A phenylalanine in a target loop lay against both interface helices of the starting design, a 63-residue minibinder. The target was a death domain-containing protein from Shewanella, possibly just one domain of it. All structures and binding outcomes here were computed, and none came from an assay.

Target sequence: MNEIIFETSWGEKLCFSPLISKAIADKFDIESEEWQGLADMEFNSAASLVSRLGKRLPTSTELHELHLWLTKTSDRSWPIGVNAIWSSTKSRNGCHCSVLLFNANCDADNDSRHCFVSCVSTICAEA

Starting binder: MREIVEEAVRDMRDYLEREALSREEIFREFSLMFSYKAWRRGIEVSEEEIAENFEEFLRLLRQ

Backbone model:
């Protein structure tokens, strides 16, 4: 599972980290469950972890763009159907959107649900 | 197990209708998805059980 870099439909170049491993979560003392080496965690844990990595959670729209890129390239290195990925997109109080990359469905989920995590950063050539 | 298979159908149907995946590719994605959903429920599953449920998954997709 490798970093994914592509340009969105609106012209931003994004870098998505591989799905965060249990080992990385443990390194930063972030509470998580483990599924086949991947960390599965509540929203607040995900937000805290990505902040400590100097990055951010993707928006639901950015995850939709990632879904489209994965579909176009036929990249199968990510387990895209296993669980949703946390987005920063707030829905109701105590809920954020999560996105299942396999189908791009965005669900409003209680922040106590466990989802996978990918960090995103914007690549600016001059910034 | 039927609940897990039905969830997989809901998660995968639209994508499988749009994209031409081989039976082997579909089985790989189903196996991961099924294993996670079972694990979340505290259910141990064997490879044989996954294969049996995959056949039911394919049957439901054709409906």
């Amino acid at each position: 599972m490798n970093e994914i870099i592509f340009e969105t439909s609106w012209g931003e170049k994004l870098c998505f980290s591989p799905l965060i491993s249990k080992a990385i979560a443990d390194k930063f003392d972030i509470e998580s469950e483990e599924w086949q080496g991947l960390a599965d965690m509540e929203f607040n844990s995900a937000a805290s972890l990505v902040s400590r990595l100097g990055k951010r959670l993707p928006t639901s729209t950015e995850l939709h763009e990632l879904h489209l890129w994965l579909t176009k390239t036929s990249d199968r290195s990510w387990p895209i159907g296993v669980n949703a990925i946390w987005s920063s997109t707030k829905s109701r109080n105590g809920c954020h959107c999560s996105v299942l990359l396999f189908n791009a469905n965005c669900d409003a989920d209680n922040d106590s649900r466990h989802c996978f995590v990918s960090c995103v950063s914007t690549i600016c050539a001059e910034a | 197990m039927r609940e897990i298979v039905e969830e997989a159908v809901r998660d995968m149907r639209d994508y499988l209708e749009r994209e031409a995946l081989s039976r082997e590719e579909i089985f790989r994605e189903f196996s991961l998805m099924f294993s996670y959903k079972a694990w979340r429920r505290g259910i141990e599953v064997s490879e044989e059980e996954i294969a049996e449920n995959f056949e039911e998954f394919l049957r439901l997709l054709r409906q």

Binder helix 1 met the target around that residue, Phe102, while helix 2 ran on toward the target's Trp35 and an acidic patch. Each mutant was built on the baseline, the best design so far. Substituted residues are the binder's, and the partners they touch are the target's.

## Mutant 1

Glu19→Lys replaced a loop residue resting on Thr71, and Leu32→Trp a helix 2 residue lying against Trp35. Predicted binding showed a loss relative to the baseline. No reliable pose emerged. Lysine may have been repelled by the target's Arg76, or the indole may have been too bulky.

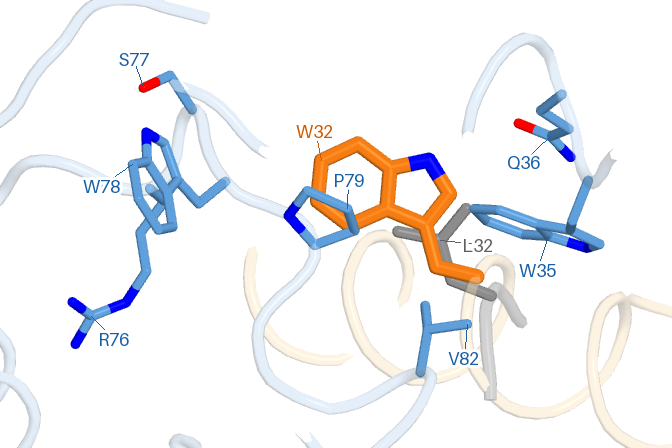
Leu32→Trp near target Trp35 and Val82, with the old side chain gray, the new one orange and target residues blue. Each close-up shows one of several predicted models, with close polar atoms joined by dashes; the text counts only contacts that most of the models share.

## Mutant 2

Tyr15→Val removed a helix 1 ring touching His67, Thr71 and Phe102, while Glu19→His altered the loop contact with Thr71. The pair was evaluated for predicted binding, and the call was strongly favorable. Val15 settled against Phe102 and Asn103, and His19 kept Thr71. The compact valine may have let the helix seat better. This became the baseline.

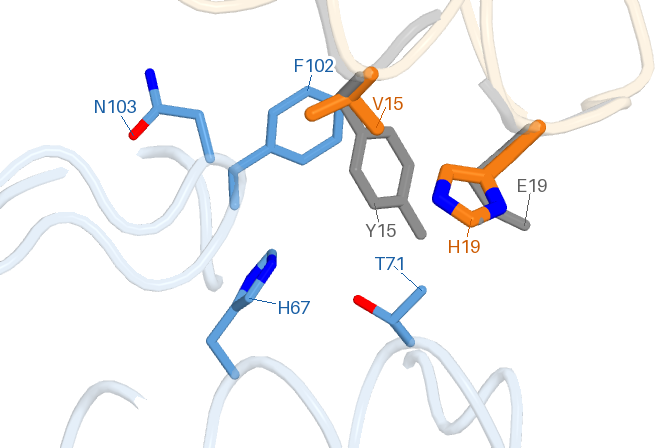
Tyr15→Val and Glu19→His with target His67, Thr71, Phe102 and Asn103.

## Mutant 3

Glu25→Asp shortened a helix 2 acid paired with Arg76. Tyr36→Leu removed a ring that contacted Trp35, Val82 and Asn83 and hydrogen-bonded to Asp40 and Asn83. Judged against the baseline, the modelled hold was far looser, with no dependable pose. Leucine cannot make those hydrogen bonds, a plausible cause, though aspartate's shorter reach may also have mattered.

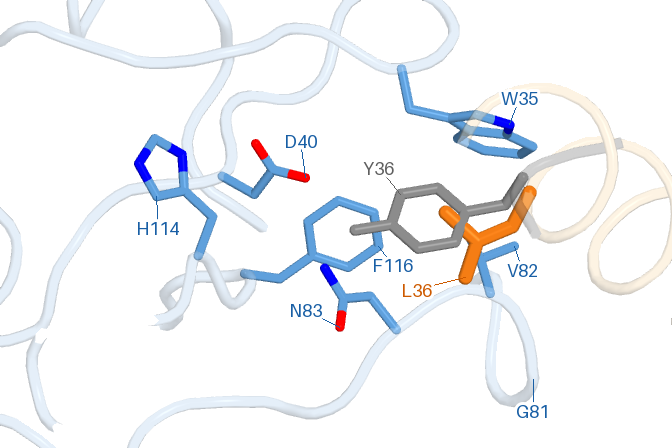
Tyr36→Leu among target Trp35, Asp40, Val82 and Asn83.

## Mutant 4

Met12→Arg changed a helix 1 contact with Phe102, and Ser35→His a helix 2 residue that grazed the target's Trp35. The computed result was a large loss in binding, and the binder could not be placed with confidence. Arginine probably brought an unpaired charge into a nonpolar spot, although histidine could also have interfered.

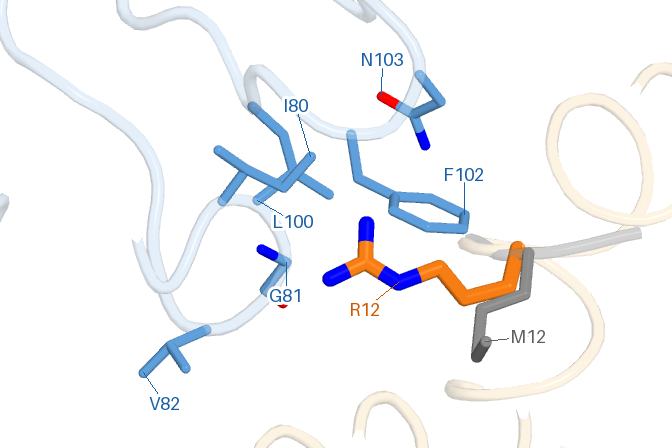
Met12→Arg overlaid on the baseline pose, near target Gly81, Leu100 and Phe102.

## Mutant 5

Ser35→Glu came with Arg40→Met, both in helix 2. The serine had skimmed Trp35, and the arginine had formed salt bridges with Glu33 and Asp40. The call on predicted binding was strongly unfavorable, and the pose was unresolved. Removing a positive charge while adding a negative one likely suited this acidic patch poorly.

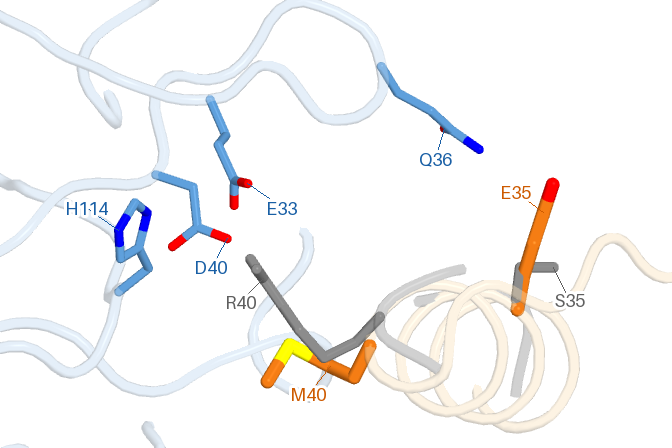
Arg40→Met and Ser35→Glu overlaid on the baseline pose, with target Glu33, Gln36 and Asp40.

## Mutant 6

Glu17→Arg changed a helix 1 residue with no lasting target contact, and His19→Glu restored the original loop residue where histidine had touched Thr71. The modelled hold was firmer than the baseline's. Glu19 now formed a salt bridge with Arg76, a likely contributor, while Arg17 stayed off the target. Binder Tyr36 also gained packing against Asp40 and Phe116. This became the baseline, so the earlier advance had not depended on keeping His19.

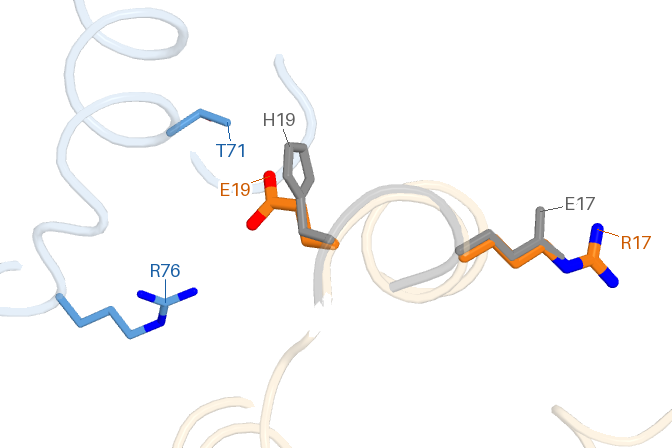
His19→Glu and Glu17→Arg with target Thr71 and Arg76.

## Mutant 7

Both Asp11→Leu and Leu16→Tyr fell in helix 1. The aspartate had lain against Leu100 with a backbone hydrogen bond to Asn103, and the leucine had brushed Phe102. The prediction was a loss in binding. Leu11 kept the same contacts and Tyr16 made no steady one, which left the decline largely unexplained.

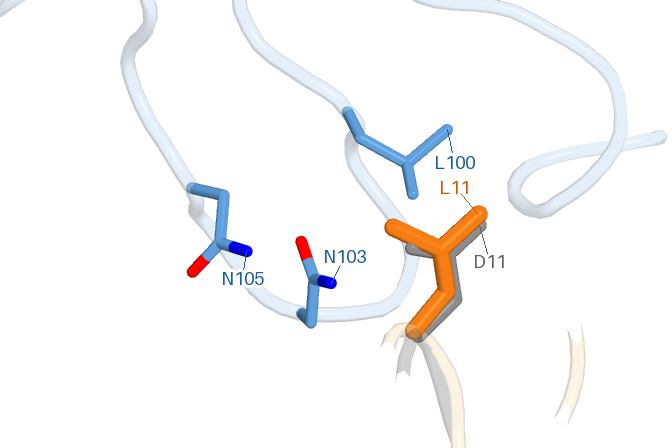
Asp11→Leu beside target Leu100, Asn103 and Asn105.

## Mutant 8

Arg18→Tyr replaced a helix 1 residue just reaching His67, and Glu29→Phe a helix 2 residue resting on Phe102. The computed effect on binding was strongly unfavorable. Phe29 contacted Ile80 as well as Phe102, binder Asp14 gained a hydrogen bond to Asn105, and Tyr18 found no stable partner. The contacts did not account for the drop.

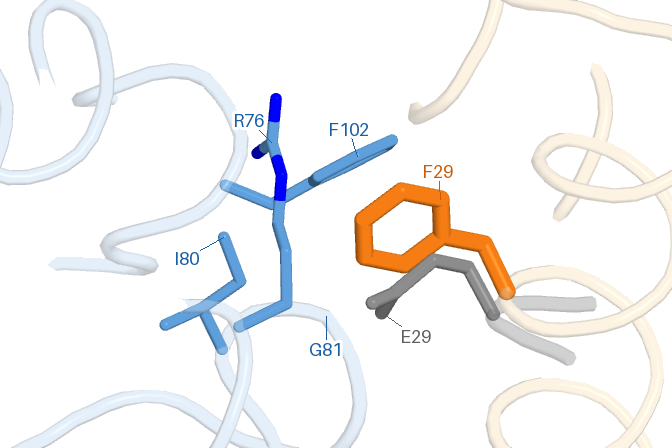
Glu29→Phe with target Arg76, Ile80 and Phe102.

## Mutant 9

Leu21→Val shortened a loop residue lying on Arg76, and Glu29→Lys reversed the charge beside Phe102. The predicted hold was much looser. Val21 lost contact, while Lys29 still touched Phe102. The salt bridge to Arg76 passed from binder Glu19 to Glu25, and binder Trp39 left the target's Glu33. A shifted loop, or a positive charge near Arg76, may have been responsible.

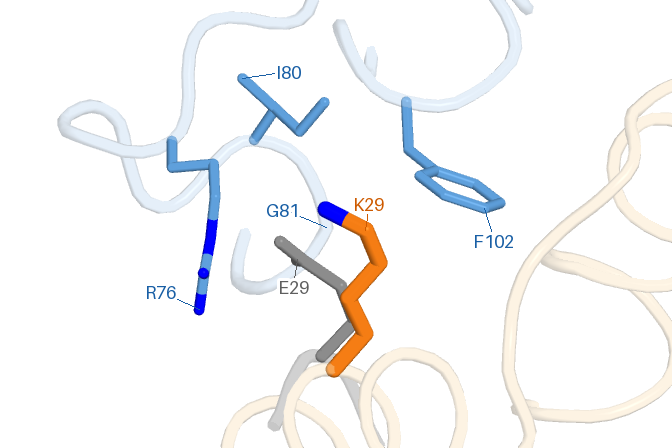
Glu29→Lys near target Arg76, Gly81 and Phe102.

## Mutant 10

Leu21→Tyr enlarged the loop residue on Arg76, and Trp39→Phe shrank a helix 2 ring spanning Glu33, Glu34 and Trp35. Modelled binding showed a large loss. Tyr21 moved to Phe102, and Phe39 retained only Trp35. Binder Glu25 again took Arg76 from Glu19, and Tyr36 lost its packing on Asp40 and Phe116. The smaller ring perhaps covered too little of the target strand.

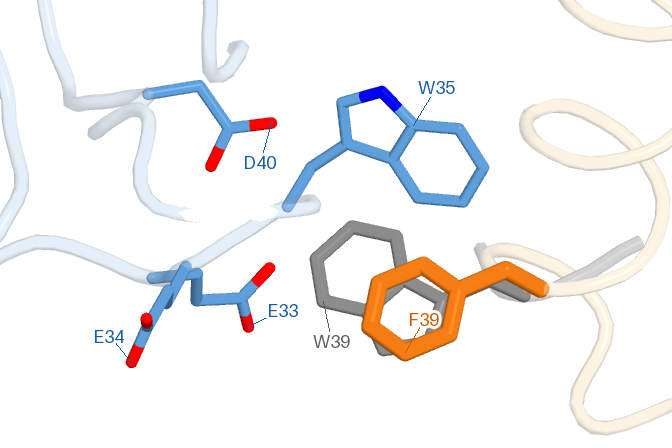
Trp39→Phe against target Glu33, Glu34 and Trp35.

## Mutant 11

Glu19→Trp replaced the salt-bridge partner of Arg76, and Trp39→Val removed the ring covering Glu33, Glu34 and Trp35. The call on predicted binding was unfavorable. Trp19 spread across His67, Leu70, Thr71, Arg76, Ile80 and Phe102, hydrogen-bonding to the Phe102 backbone. Val39 lost the target, however, and binder Tyr36 again slipped from its packing on Asp40 and Phe116. The broad new contact apparently could not repay those losses and the missing salt bridge.

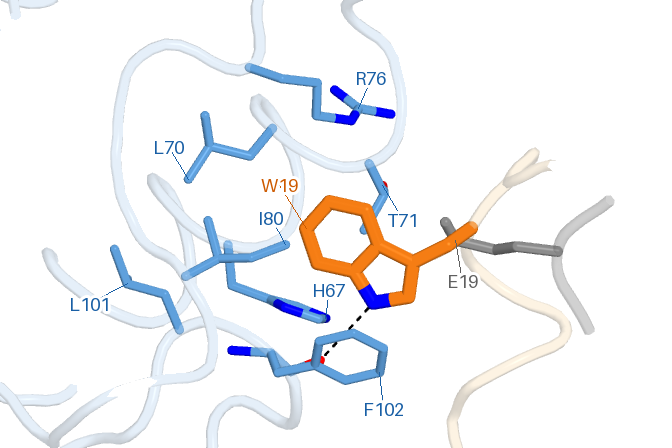
Glu19→Trp among target His67, Thr71, Arg76, Ile80 and Phe102.

## Mutant 12

Asp11→Ile changed the residue touching Leu100 and bonded through backbone to Asn103. Arg28→Asp replaced a helix 2 residue at the fringe of Arg76. The computed hold was firmer. Ile11 packed against Leu100 and Asn103, binder Asp14 gained a hydrogen bond to Asn103, and Glu19 added Thr71, though Tyr36 left Phe116. Asp28 made no steady contact. Isoleucine's shape or reduced repulsion from Arg76 may have helped. Hydrophobicity alone was not a safe explanation, since the Leu11 mutant had lost ground. This became the baseline.

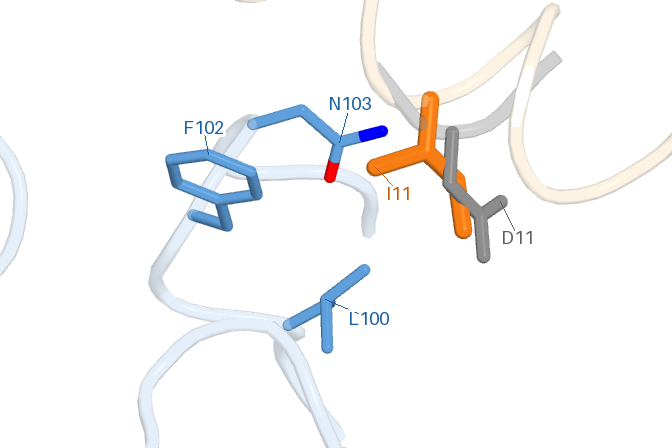
Asp11→Ile with target Leu100, Phe102 and Asn103.

## Mutant 13

Leu32→Phe enlarged a residue contacting Trp35 and Val82, and Trp39→Gly stripped the side chain lying on Glu34 and Trp35. The prediction was a large loss in binding, without a trustworthy pose. Both substitutions disturbed the packing around the target's Trp35, and glycine may also have destabilized helix 2.

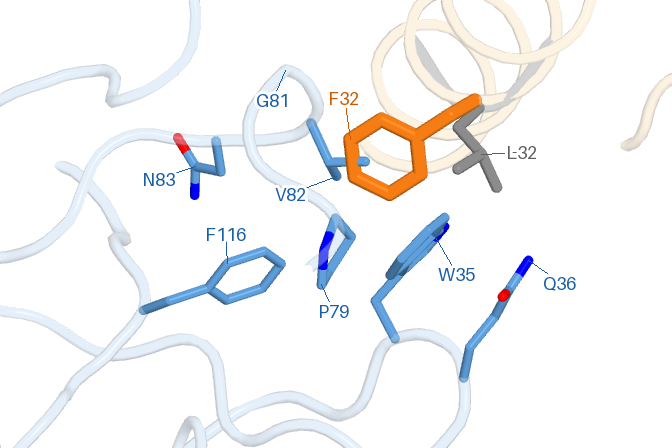
Leu32→Phe overlaid on the baseline pose, beside target Trp35 and Val82.

## Mutant 14

Glu25→Ala trimmed a residue now only grazing Arg76, and Glu29→Asp shortened the contact with Phe102. The modelled effect on binding was unfavorable. Ala25 made a backbone hydrogen bond to Arg76, and Asp29 formed a salt bridge with it while keeping Phe102. Binder Ile11 and Asp14 both lost Asn103, suggesting that the closer approach to Arg76 came at helix 1's expense.

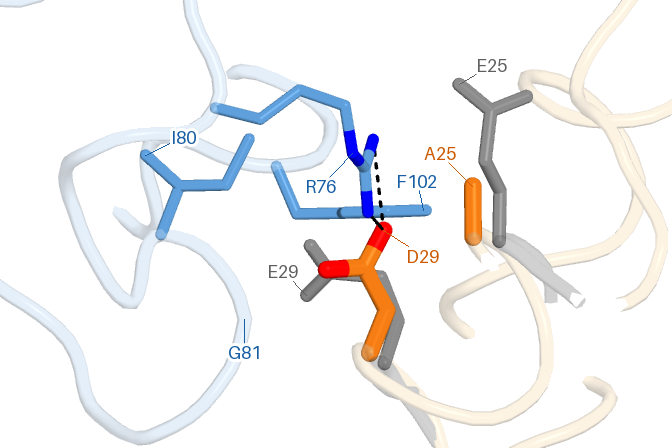
Glu29→Asp and Glu25→Ala with target Arg76 and Phe102.

## Mutant 15

Arg18→Ser removed light contacts with His67 and Asn103, and Glu29→Tyr put a ring where glutamate had touched Phe102. The predicted hold was looser. Ser18 sat clear of the target, and Tyr29 reached Ile80 and Phe102. Packing grew elsewhere, but binder Glu19 lost its salt bridge to Arg76 and Arg40 left His114. As with phenylalanine, a ring at position 29 may have been an awkward fit.

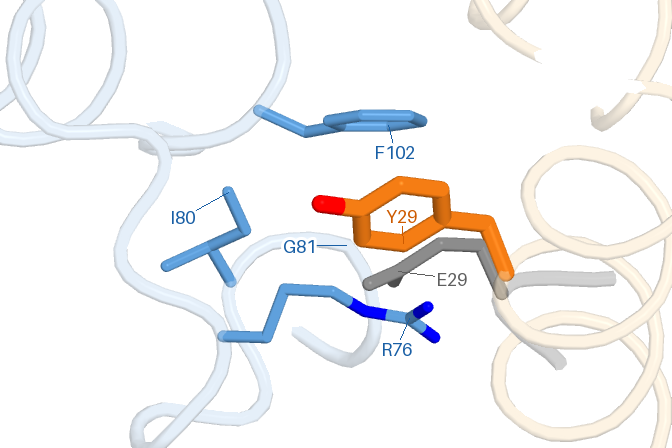
Glu29→Tyr near target Arg76, Ile80 and Phe102.

## Mutant 16

Val15→His changed the residue on Phe102 and Asn103, and Leu32→Val shortened the one on Trp35 and Val82. Computed binding showed a large loss, and no convincing pose was found. Histidine may have crowded a spot better suited to valine than to a ring, while Val32 may have fallen short of its partners.

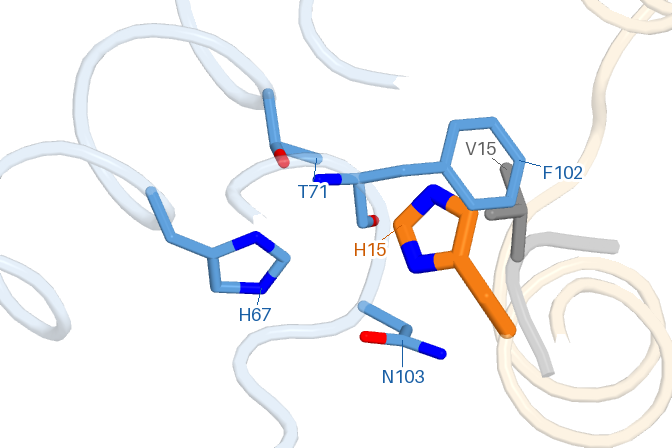
Val15→His with target His67, Thr71, Phe102 and Asn103.

## Mutant 17

Asp14→Tyr replaced helix 1's hydrogen-bond partner for Asn103, and Leu21→His a loop residue now resting on Phe102. The call on predicted binding was strongly unfavorable. Neither new side chain held a contact, and binder Glu19 left Thr71 while Leu32 left Val82. Hydrogen bonds gained by binder Ile11 and Glu29 apparently did not compensate.

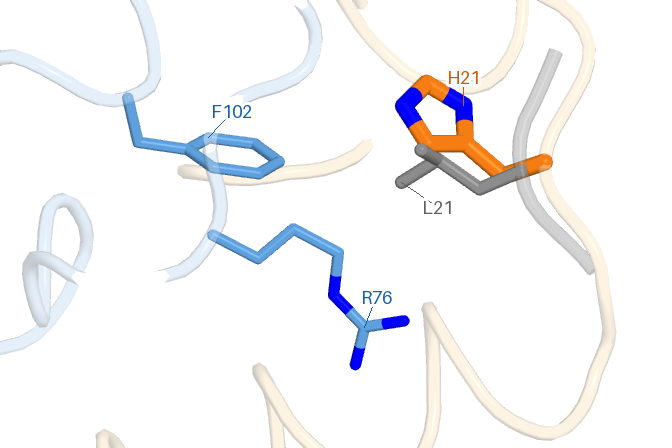
Leu21→His near target Arg76 and Phe102.

## Mutant 18

Glu19→Asp shortened the acid touching Thr71 and paired with Arg76. Arg40→Met removed salt bridges to Glu33 and Asp40 and a contact with His114. The modelled hold was far looser, with no credible pose. Both mutants carrying Met40 had fared this way, pointing to the lost charge, although neither isolated it.

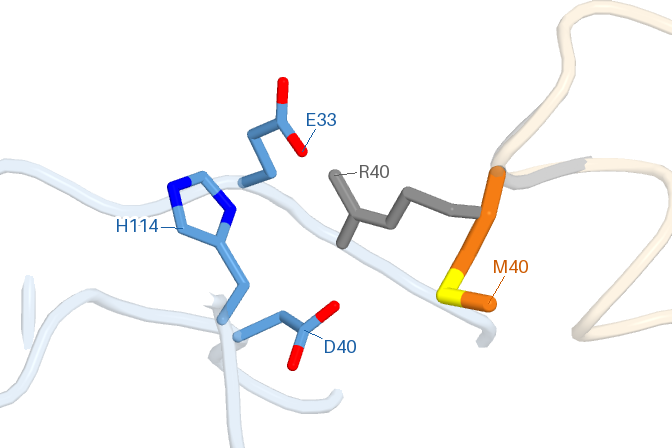
Arg40→Met overlaid on the baseline pose, with target Glu33, Asp40 and His114.

## What the predictions favored

The best design was mutant 12, which differed from the start by Asp11→Ile, Tyr15→Val, Glu17→Arg and Arg28→Asp. Its predicted binding was far better than the starting design's, and its interface was modelled with confidence.

Final binder: MREIVEEAVRIMRDVLRREALSREEIFDEFSLMFSYKAWRRGIEVSEEEIAENFEEFLRLLRQ

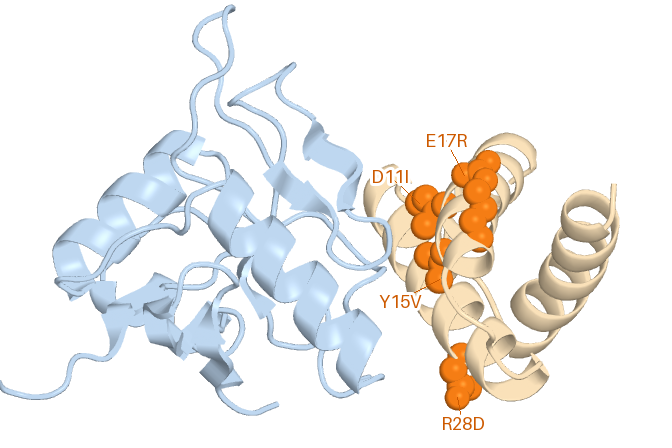
The final complex, with the target pale blue, the binder pale orange and side chains that differ from the start as orange spheres.

Substitutions always came in pairs, so individual preferences remained inferences. Around the target's Phe102, the predictions favored nonpolar side chains without rings: binder Met12, Val15, Leu21 and Met33, with Ile11 on neighboring Leu100. Glutamate was preferred at position 29, also against Phe102. Binder Asp14 supplied a hydrogen bond to Asn103, and Glu19 an acid long enough to reach Arg76.

Around the target's Trp35, the predictions favored leucine at binder position 32, a large indole at 39, and a tyrosine at 36 able to hydrogen-bond to Asp40 and Asn83. The target's Glu33 and Asp40 called for the positive charge of binder Arg40.

The changes to avoid, on these predictions, were rings at binder positions 15, 21, 29 or 32, added positive charge at 12, 19 or 29, and smaller side chains at 32, 36 or 39. Extra contacts in one place were often a poor trade when established ones were lost elsewhere.